# Changes to a minibinder against elongation factor Ts

The target is elongation factor Ts from Bacteria candidate phyla, possibly a single domain of it: MAKEDVIRLREETGAGVMECKRAFEEAGGDFVKAKKIIEEKGAAKAEKREGRETSAGRIEAYIHNGRVGALLELKSETDFAAKSEPFTELTHNLVLQLAAMPALNEEEFLTQAFIRDETKTVKDLITEVIAKVGENVKLGKFYRIEL

The starting minibinder is: GSEEEERQVREFKAKAMKLVVLVADLIQRGLPSEEDKEEAERHFKRLAALQRKYAGVKDFPEVKYLNAVIEELKKQFEAVKAAQ

Co-folded model of the target and the binder:
């Protein structure tokens, strides 16, 4: 297991050095398997956070060419998380998603394939950010109007 | 319009809108890297392929609108690149 592989895994997953080292060890030195292990553990970590209250957040709007308007609230436990890059990037990606693809309700929106990477759902994106920021993140209200 | 033509309009709109939103966002951000420019180029290629596939419904209002948006985005893309 080379030091460079741990650095690369850290960069690709956002996990801490010790977590990356343990994942490599568990994977028997296989980079792809180690990355998958970290991703699966991130999903379990997000599940433990799911029930926590969210009283902070961010609102984003996107207007496409004056004919589609999307407004979306993403909620977090604290203002600190809401100001973090992973959270703000997610909020922006989700409002773009809503502008691109109508959704009747939250369940439909959460199950949509992400327009930038169709191997992931909107729910998967939220789960990843919960794992990264260490706080519960929930979709709040959202609205879409199209002329 | 036939039921099949209406279906093709909906398909074109759904597929094209995803790429249009992605390209519009990249342009709005100013194309800060060569990778962003290459991504926008790939999206334009995919949009052109969609326009060819759905050429049979090009005269429908929703399709005409999106085709006009795509043309405007191409102009904006070239303008942003030229300003760099």
């Amino acid at each position: 297991m080379a030091k460079e592989d741990v650095i690369r895994l850290r960069e690709e997953t956002g996990a801490g050095v010790m977590e990356c080292k343990r994942a490599f060890e568990e994977a028997g030195g296989d980079f792809v398997k180690a990355k998958k292990i970290i991703e699966e553990k991130g999903a379990a970590k997000a599940e433990k956070r799911e029930g926590r209250e969210t009283s902070a957040g961010r609102i984003e709007a996107y207007i496409h060419n004056g004919r589609v308007g999307a407004l979306l609230e993403l909620k977090s436990e604290t203002d600190f998380a809401a100001k973090s890059e992973p959270f703000t990037e997610l909020t922006h990606n989700l409002v773009l998603q809503l502008a691109a693809m109508p959704a009747l309700n939250e369940e439909e929106f959460l199950t949509q394939a992400f327009i930038r990477d169709e191997t992931k759902t909107v729910k998967d994106l939220i789960t990843e950010v919960i794992a990264k920021v260490g706080e519960n993140v929930k979709l709040g209200k959202f609205y879409r109007i199209e002329l | 319009g036939s039921e099949e033509e209406e279906r093709q309009v909906r398909e074109f709109k759904a597929k094209a809108m995803k790429l249009v939103v992605l390209v519009a966002d990249l342009i709005q951000r100013g194309l800060p890297s060569e990778e962003d420019k290459e991504e926008a180029e790939r999206h334009f290629k995919r949009l052109a392929a969609l326009q060819r596939k759905y050429a049979g419904v090009k005269d429908f209002p929703e399709v005409k609108y999106l085709n006009a948006v795509i043309e405007e985005l191409k102009k904006q893309f070239e303008a942003v690149k030229a300003a760099q």

Nothing here is measured in a lab: both the structures and the effects of the changes are computed predictions.

## M17L

The M17L mutant's predicted grip on the target is looser than the starting design's. Met17, on binder helix 1, rests against target His64 and Val68, and with leucine there the binder cannot be placed reliably. Both side chains are hydrophobic, so the difference is probably shape, with flexible methionine fitting where branched leucine does not. The starting design remains the parent, the best design so far and the base for the next mutant.

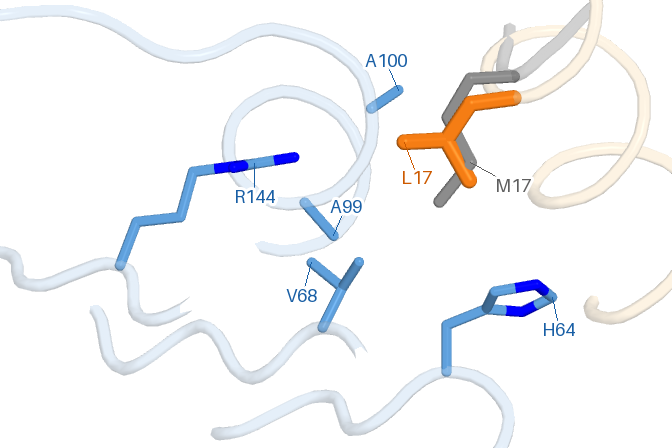
M17L near target His64, Val68, Ala99 and Ala100, with the old side chain gray, the new one orange and target residues blue. Throughout, dashed lines are the polar contacts of just the one model drawn; only those that persist from model to model count as bonds in the text.

## V20L

The likely effect of V20L is that predicted binding gets stronger. On helix 1, Val20 only grazes target His64, and leucine does the same. The gain appears next door, where binder Val21 picks up contacts with target His64 and Ala99. The larger side chain may adjust how the helix sits and so seat its neighbour better. V20L is carried forward.

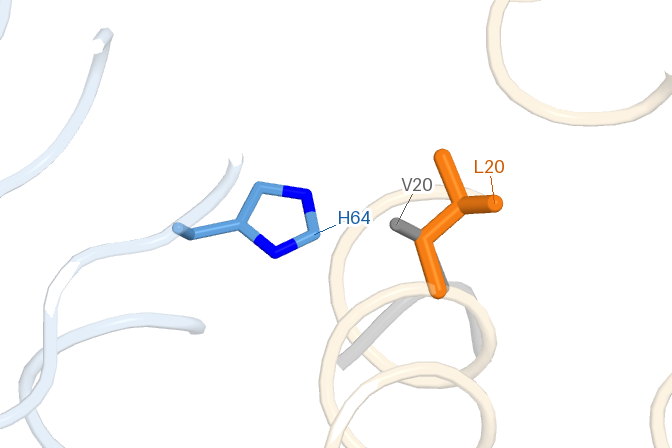
V20L beside target His64.

## L22E/D25Q

Given L22E/D25Q, the model expects greatly diminished binding. On the parent's helix 1, Leu22 lies against target Ile115 and Arg116, while Asp25 hydrogen-bonds to target His92 and touches both it and Leu96. The mutant has no dependable binding mode. It puts a charge beside a hydrophobic isoleucine and removes a carboxylate beside the histidine. Either could hurt, and their effects cannot be separated here. Both changes are dropped.

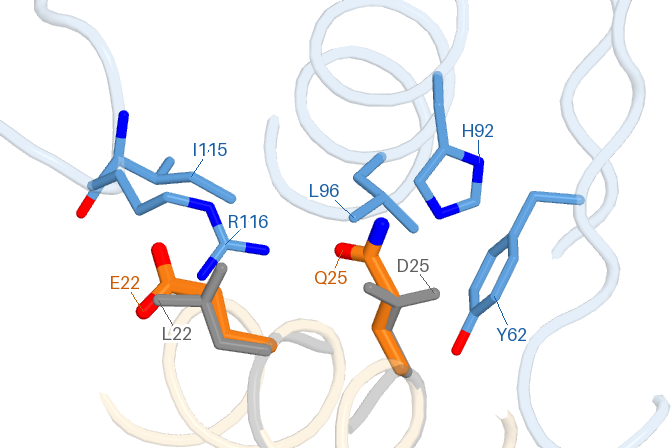
L22E/D25Q laid onto the parent's pose, with target Tyr62, His92, Leu96, Ile115 and Arg116.

## L26A

The L26A mutant's modelled hold on the target is tighter than the parent's. Neither leucine nor alanine at this helix 1 position keeps a contact with the target, so the contacts don't explain the gain. Alanine favours helices and might steady this stretch, but that is a guess. L26A joins V20L in the parent.

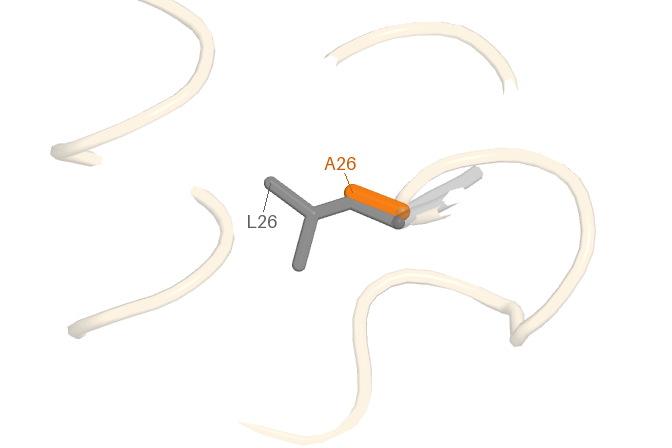
L26A, with no target residue close enough to draw.

## E3A

With E3A, predicted binding gets neither stronger nor weaker. Glu3 sits at the start of helix 1 without any lasting target contact, and alanine makes none either. That fits a position with no role at the interface, and the parent keeps Glu3.

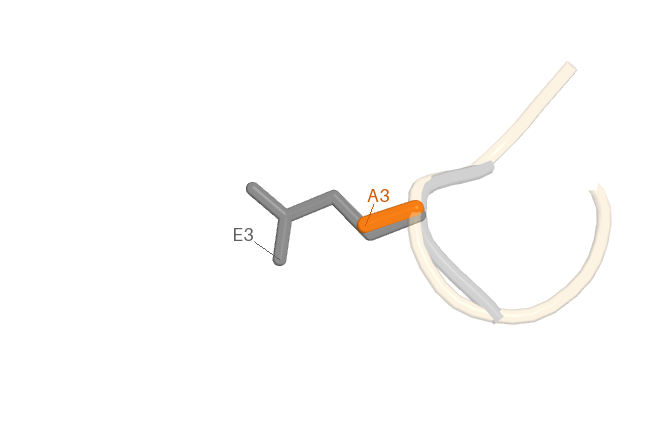
E3A, with no target residue within drawing range.

## K18E

Given K18E, binding is expected to fall sharply. Lys18, on helix 1, lays its side chain along target Met101 and Ile115 and forms a salt bridge with target Glu118. With glutamate, no convincing complex emerges. Lysine appears to suit this spot twice over, its methylenes covering hydrophobic surface and its amine meeting an acid, whereas glutamate is shorter and would face a like charge. Lys18 stays.

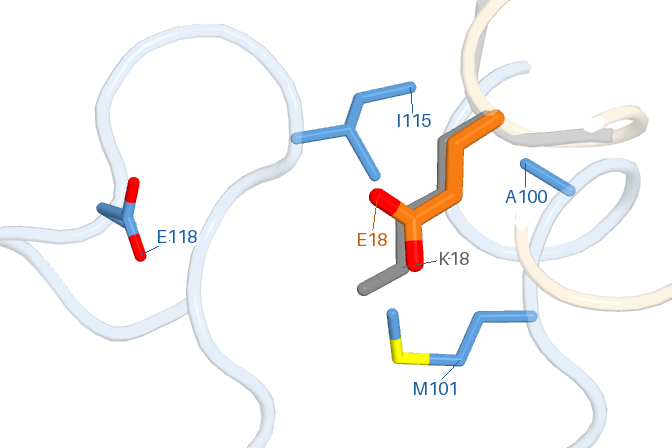
K18E among target Ala100, Met101, Ile115 and Glu118.

## K13Y

The K13Y mutant's computed grip is looser than the parent's. Lys13, on helix 1, forms a salt bridge with target Glu146. Tyrosine still reaches that glutamate, leaning on it and making a hydrogen bond, and binder Met17 gains a contact with target Ala100. These apparently do not make up for the lost charge pair. The change is not kept.

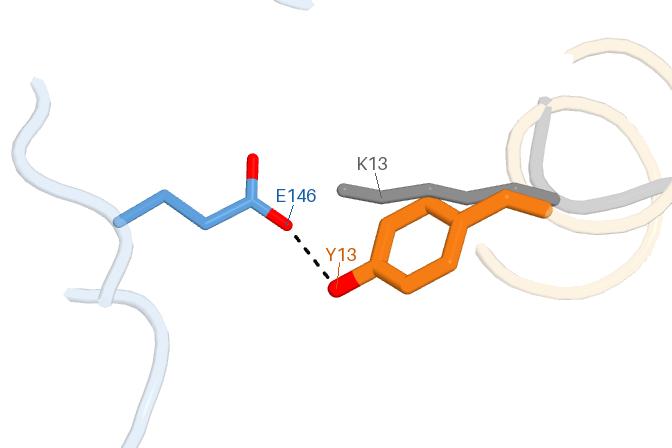
K13Y beside target Glu146.

## M17L on the V20L/L26A parent

The likely effect of M17L in this background is that predicted binding gets much weaker. This time the complex can be modelled. The parent's Met17 touches target His64, and Leu17 touches both His64 and Ala100, but binder Val21 loses its contact with target Ala99. A branched side chain at 17 may disturb the seating of the next helical turn. Leucine has now fared worse in two backgrounds, and Met17 stays.

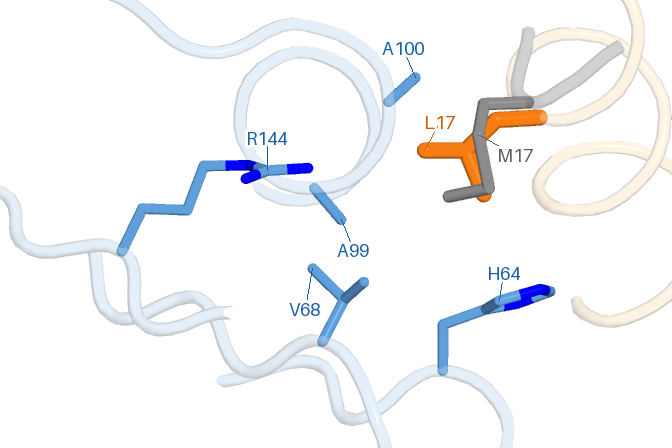
M17L with target His64, Val68, Ala99, Ala100 and Arg144.

## H43N/K53E

Given H43N/K53E, the model expects improved binding. Both positions are on helix 2, and neither engages the target consistently before or after. Over on helix 1, however, binder Asp25 now touches target Tyr62 and gains a backbone hydrogen bond to it. The effect looks indirect, perhaps through helix packing or overall charge, and neither change can be credited alone. Both are carried forward.

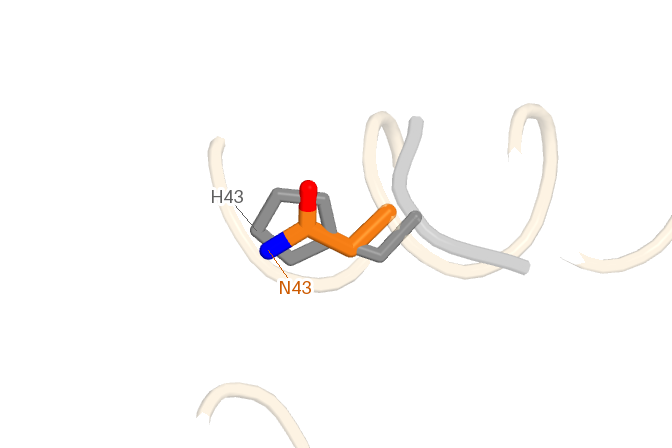
H43N, with no target residue near enough to show.

## D25Y

The D25Y mutant's predicted hold is far looser than the parent's. By now binder Asp25 sits against target Tyr62, His92 and Leu96, with the backbone hydrogen bond to Tyr62, a hydrogen bond to His92 and a salt bridge to target Arg116. Tyrosine keeps only the packing with Tyr62 and Leu96. A bulky neutral ring seems a poor substitute for a small carboxylate with several polar partners. Asp25 is retained.

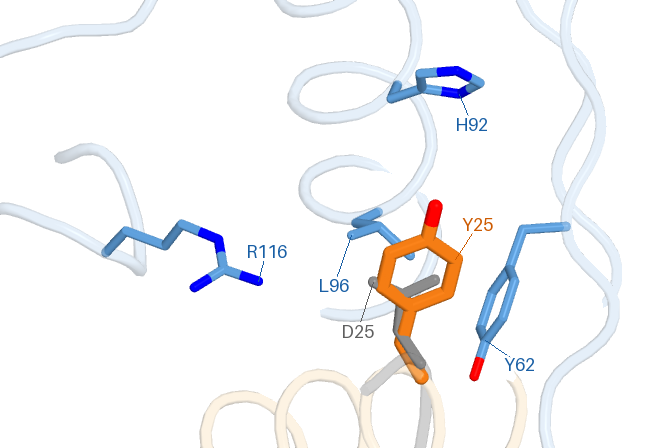
D25Y among target Tyr62, His92, Leu96 and Arg116.

## A24E

With A24E, predicted binding gets stronger. Ala24, on helix 1, scarcely reaches target Tyr62 and His64, whereas glutamate lies against both and hydrogen-bonds to each. It plausibly has the length to span the gap and the acceptor oxygens to suit these two polar aromatic residues. Binder Val21 gives up its contact with target His64, apparently an affordable loss. A24E enters the parent.

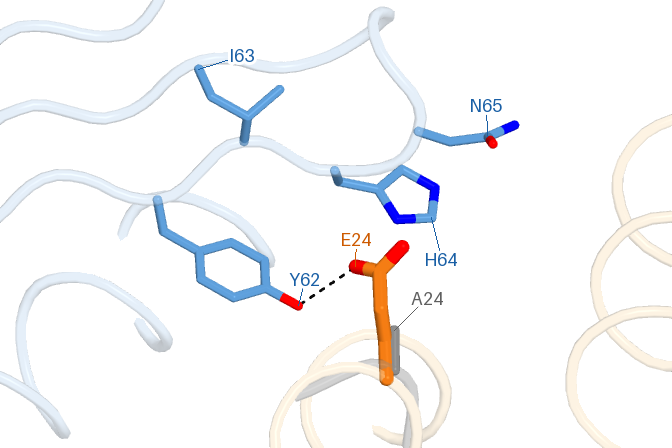
A24E alongside target Tyr62, Ile63, His64 and Asn65.

## D25M

Given D25M, the model expects severely diminished binding. Without Asp25 and its links to target Tyr62, His92, Leu96 and Arg116, the binder has no well-defined position. Methionine is flexible and could in principle pack with Leu96, but it cannot replace the carboxylate. Taken with D25Y, this suggests that the lost polar interactions matter, beyond any trouble fitting a ring. The parent is unchanged.

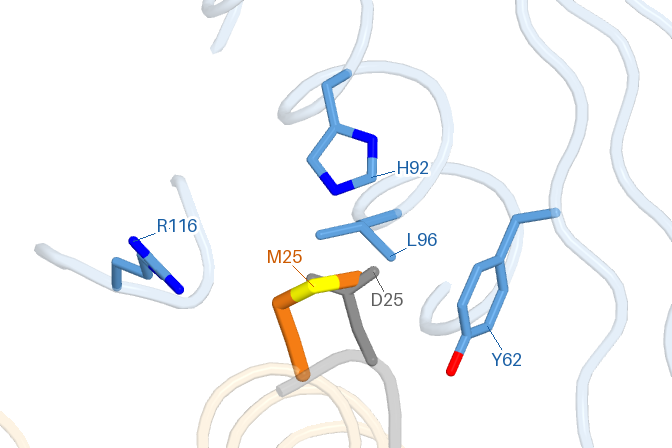
D25M with target Tyr62, His92, Leu96 and Arg116.

## V21R

The V21R mutant's modelled grip is much looser than the parent's. Val21, on helix 1, nestles against target Ala99 and Ala100, and the arginine mutant cannot be docked with any certainty. Two alanines allow a close hydrophobic approach that probably offers neither room for a long side chain nor a partner for its charge. Val21 stays.

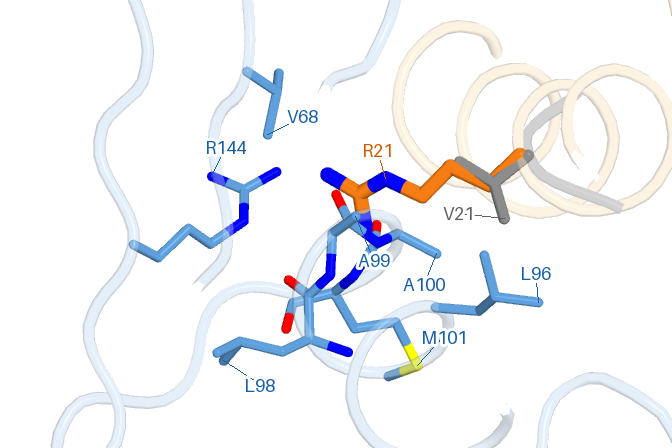
V21R laid onto the parent's pose, with target residues including Val68, Leu96, Ala99, Ala100 and Arg144.

## K18T/D25M

The likely effect of K18T/D25M is that predicted binding gets far weaker. No trustworthy complex results. Threonine lacks the reach and charge with which binder Lys18 meets target Met101, Ile115 and Glu118, and methionine again removes the Asp25 carboxylate. Since D25M is already very damaging alone, this mutant says little about K18T itself. Neither change is kept.

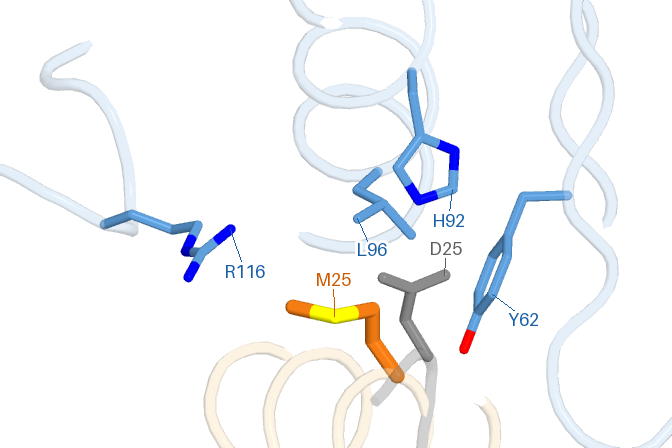
The D25M change of this pair, near target Tyr62, His92, Leu96 and Arg116.

## E24D

Given E24D, the model expects essentially unaltered binding. Binder Glu24 packs and hydrogen-bonds with both target Tyr62 and His64, while the shorter aspartate retains only the hydrogen bond to Tyr62. An acid that reaches Tyr62 may therefore supply most of the benefit at this position. With no gain, the parent keeps Glu24.

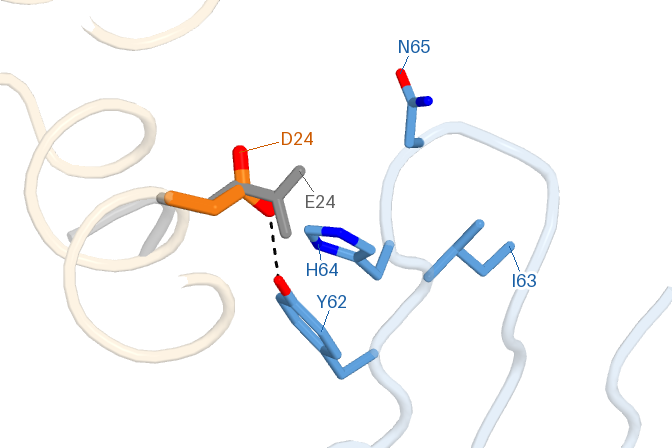
E24D alongside target Tyr62, Ile63, His64 and Asn65.

## Q28L/E62L

The Q28L/E62L mutant's predicted grip is no tighter or looser than the parent's. On helix 1, Gln28 brushes target Tyr62 and Ile63, and leucine settles against that tyrosine. On helix 3, binder Glu62 has a glancing contact with target Arg67, which leucine loses. Both positions may be peripheral, or a small gain and loss may cancel. The pair is not carried forward.

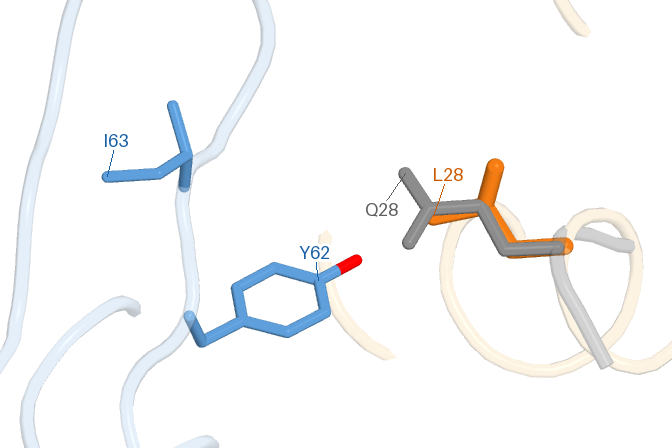
Q28L beside target Tyr62 and Ile63.

## E39Y

With E39Y, predicted binding gets weaker. Glu39 reaches from helix 2 to form a salt bridge with target Arg116. Tyrosine lies against the arginine but cannot balance its charge. As at binder position 13, an aromatic contact seems to be worth less than the ion pair it replaces. Glu39 stays.

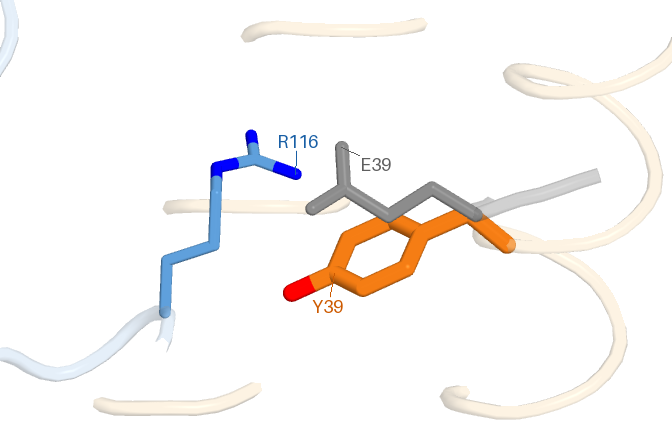
E39Y beside target Arg116.

## Y65E

Given Y65E, binding is expected to stay about the same. Binder Tyr65, on helix 3, hydrogen-bonds to target Asn65 and Arg67 and rests against the arginine. Glutamate keeps that packing and trades the hydrogen bonds for a salt bridge with Arg67. The exchange looks roughly even, and the parent keeps Tyr65.

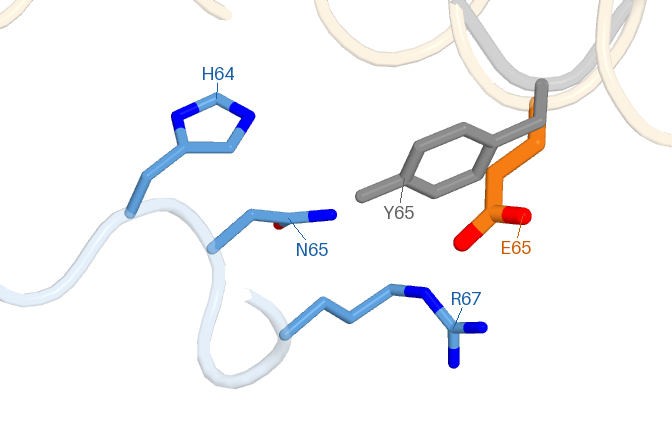
Y65E near target His64, Asn65 and Arg67.

## V20L/A24E/L26A/H43N/K53E together

The best design carries these five changes. Its interface is modelled with confidence, and it is predicted to bind far better than the starting design.

Its sequence is: GSEEEERQVREFKAKAMKLLVLVEDAIQRGLPSEEDKEEAERNFKRLAALQREYAGVKDFPEVKYLNAVIEELKKQFEAVKAAQ

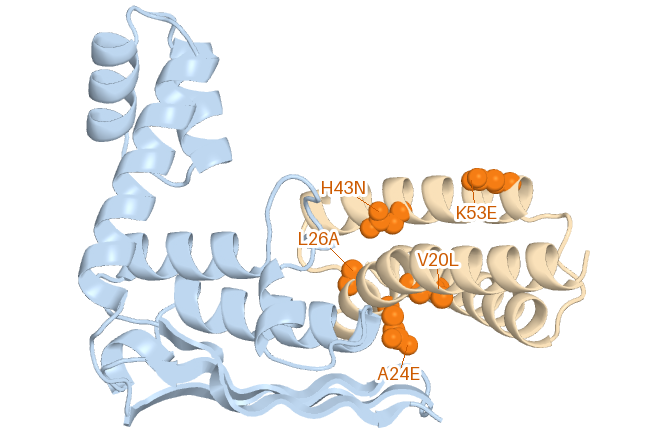
The whole final complex, with the target pale blue, the binder pale orange and side chains that differ from the start as orange spheres.

## What this target wants from a binder

The predictions favour an interface carried mainly by binder helix 1, with closely fitted hydrophobic side chains in its middle. Methionine at 17 meets target His64, a compact valine at 21 meets target Ala99 and Ala100, and leucine at 22 lies on target Ile115 and Arg116, though that leucine is never tested alone. Further along, they favour two acids: glutamate or aspartate at 24 to reach target Tyr62, and aspartate at 25 to link target Tyr62, His92 and Arg116.

Around this core, the predictions favour complementary charges, pairing binder Lys13 with target Glu146, binder Lys18 with target Glu118 and binder Glu39 with target Arg116. Binder Arg29 also lies near Arg116, a like-charge pairing whose cost is untested. Binder position 65 is more permissive, accepting tyrosine or glutamate against target Arg67. Leu20, Ala26 and the Asn43/Glu53 pair in the binder are favoured too, presumably for indirect reasons.

The changes to avoid, on these predictions, are leucine at 17, a long charged side chain at 21, charge reversal at 18, tyrosine in place of the salt bridges at 13 and 39, and larger neutral replacements for Asp25.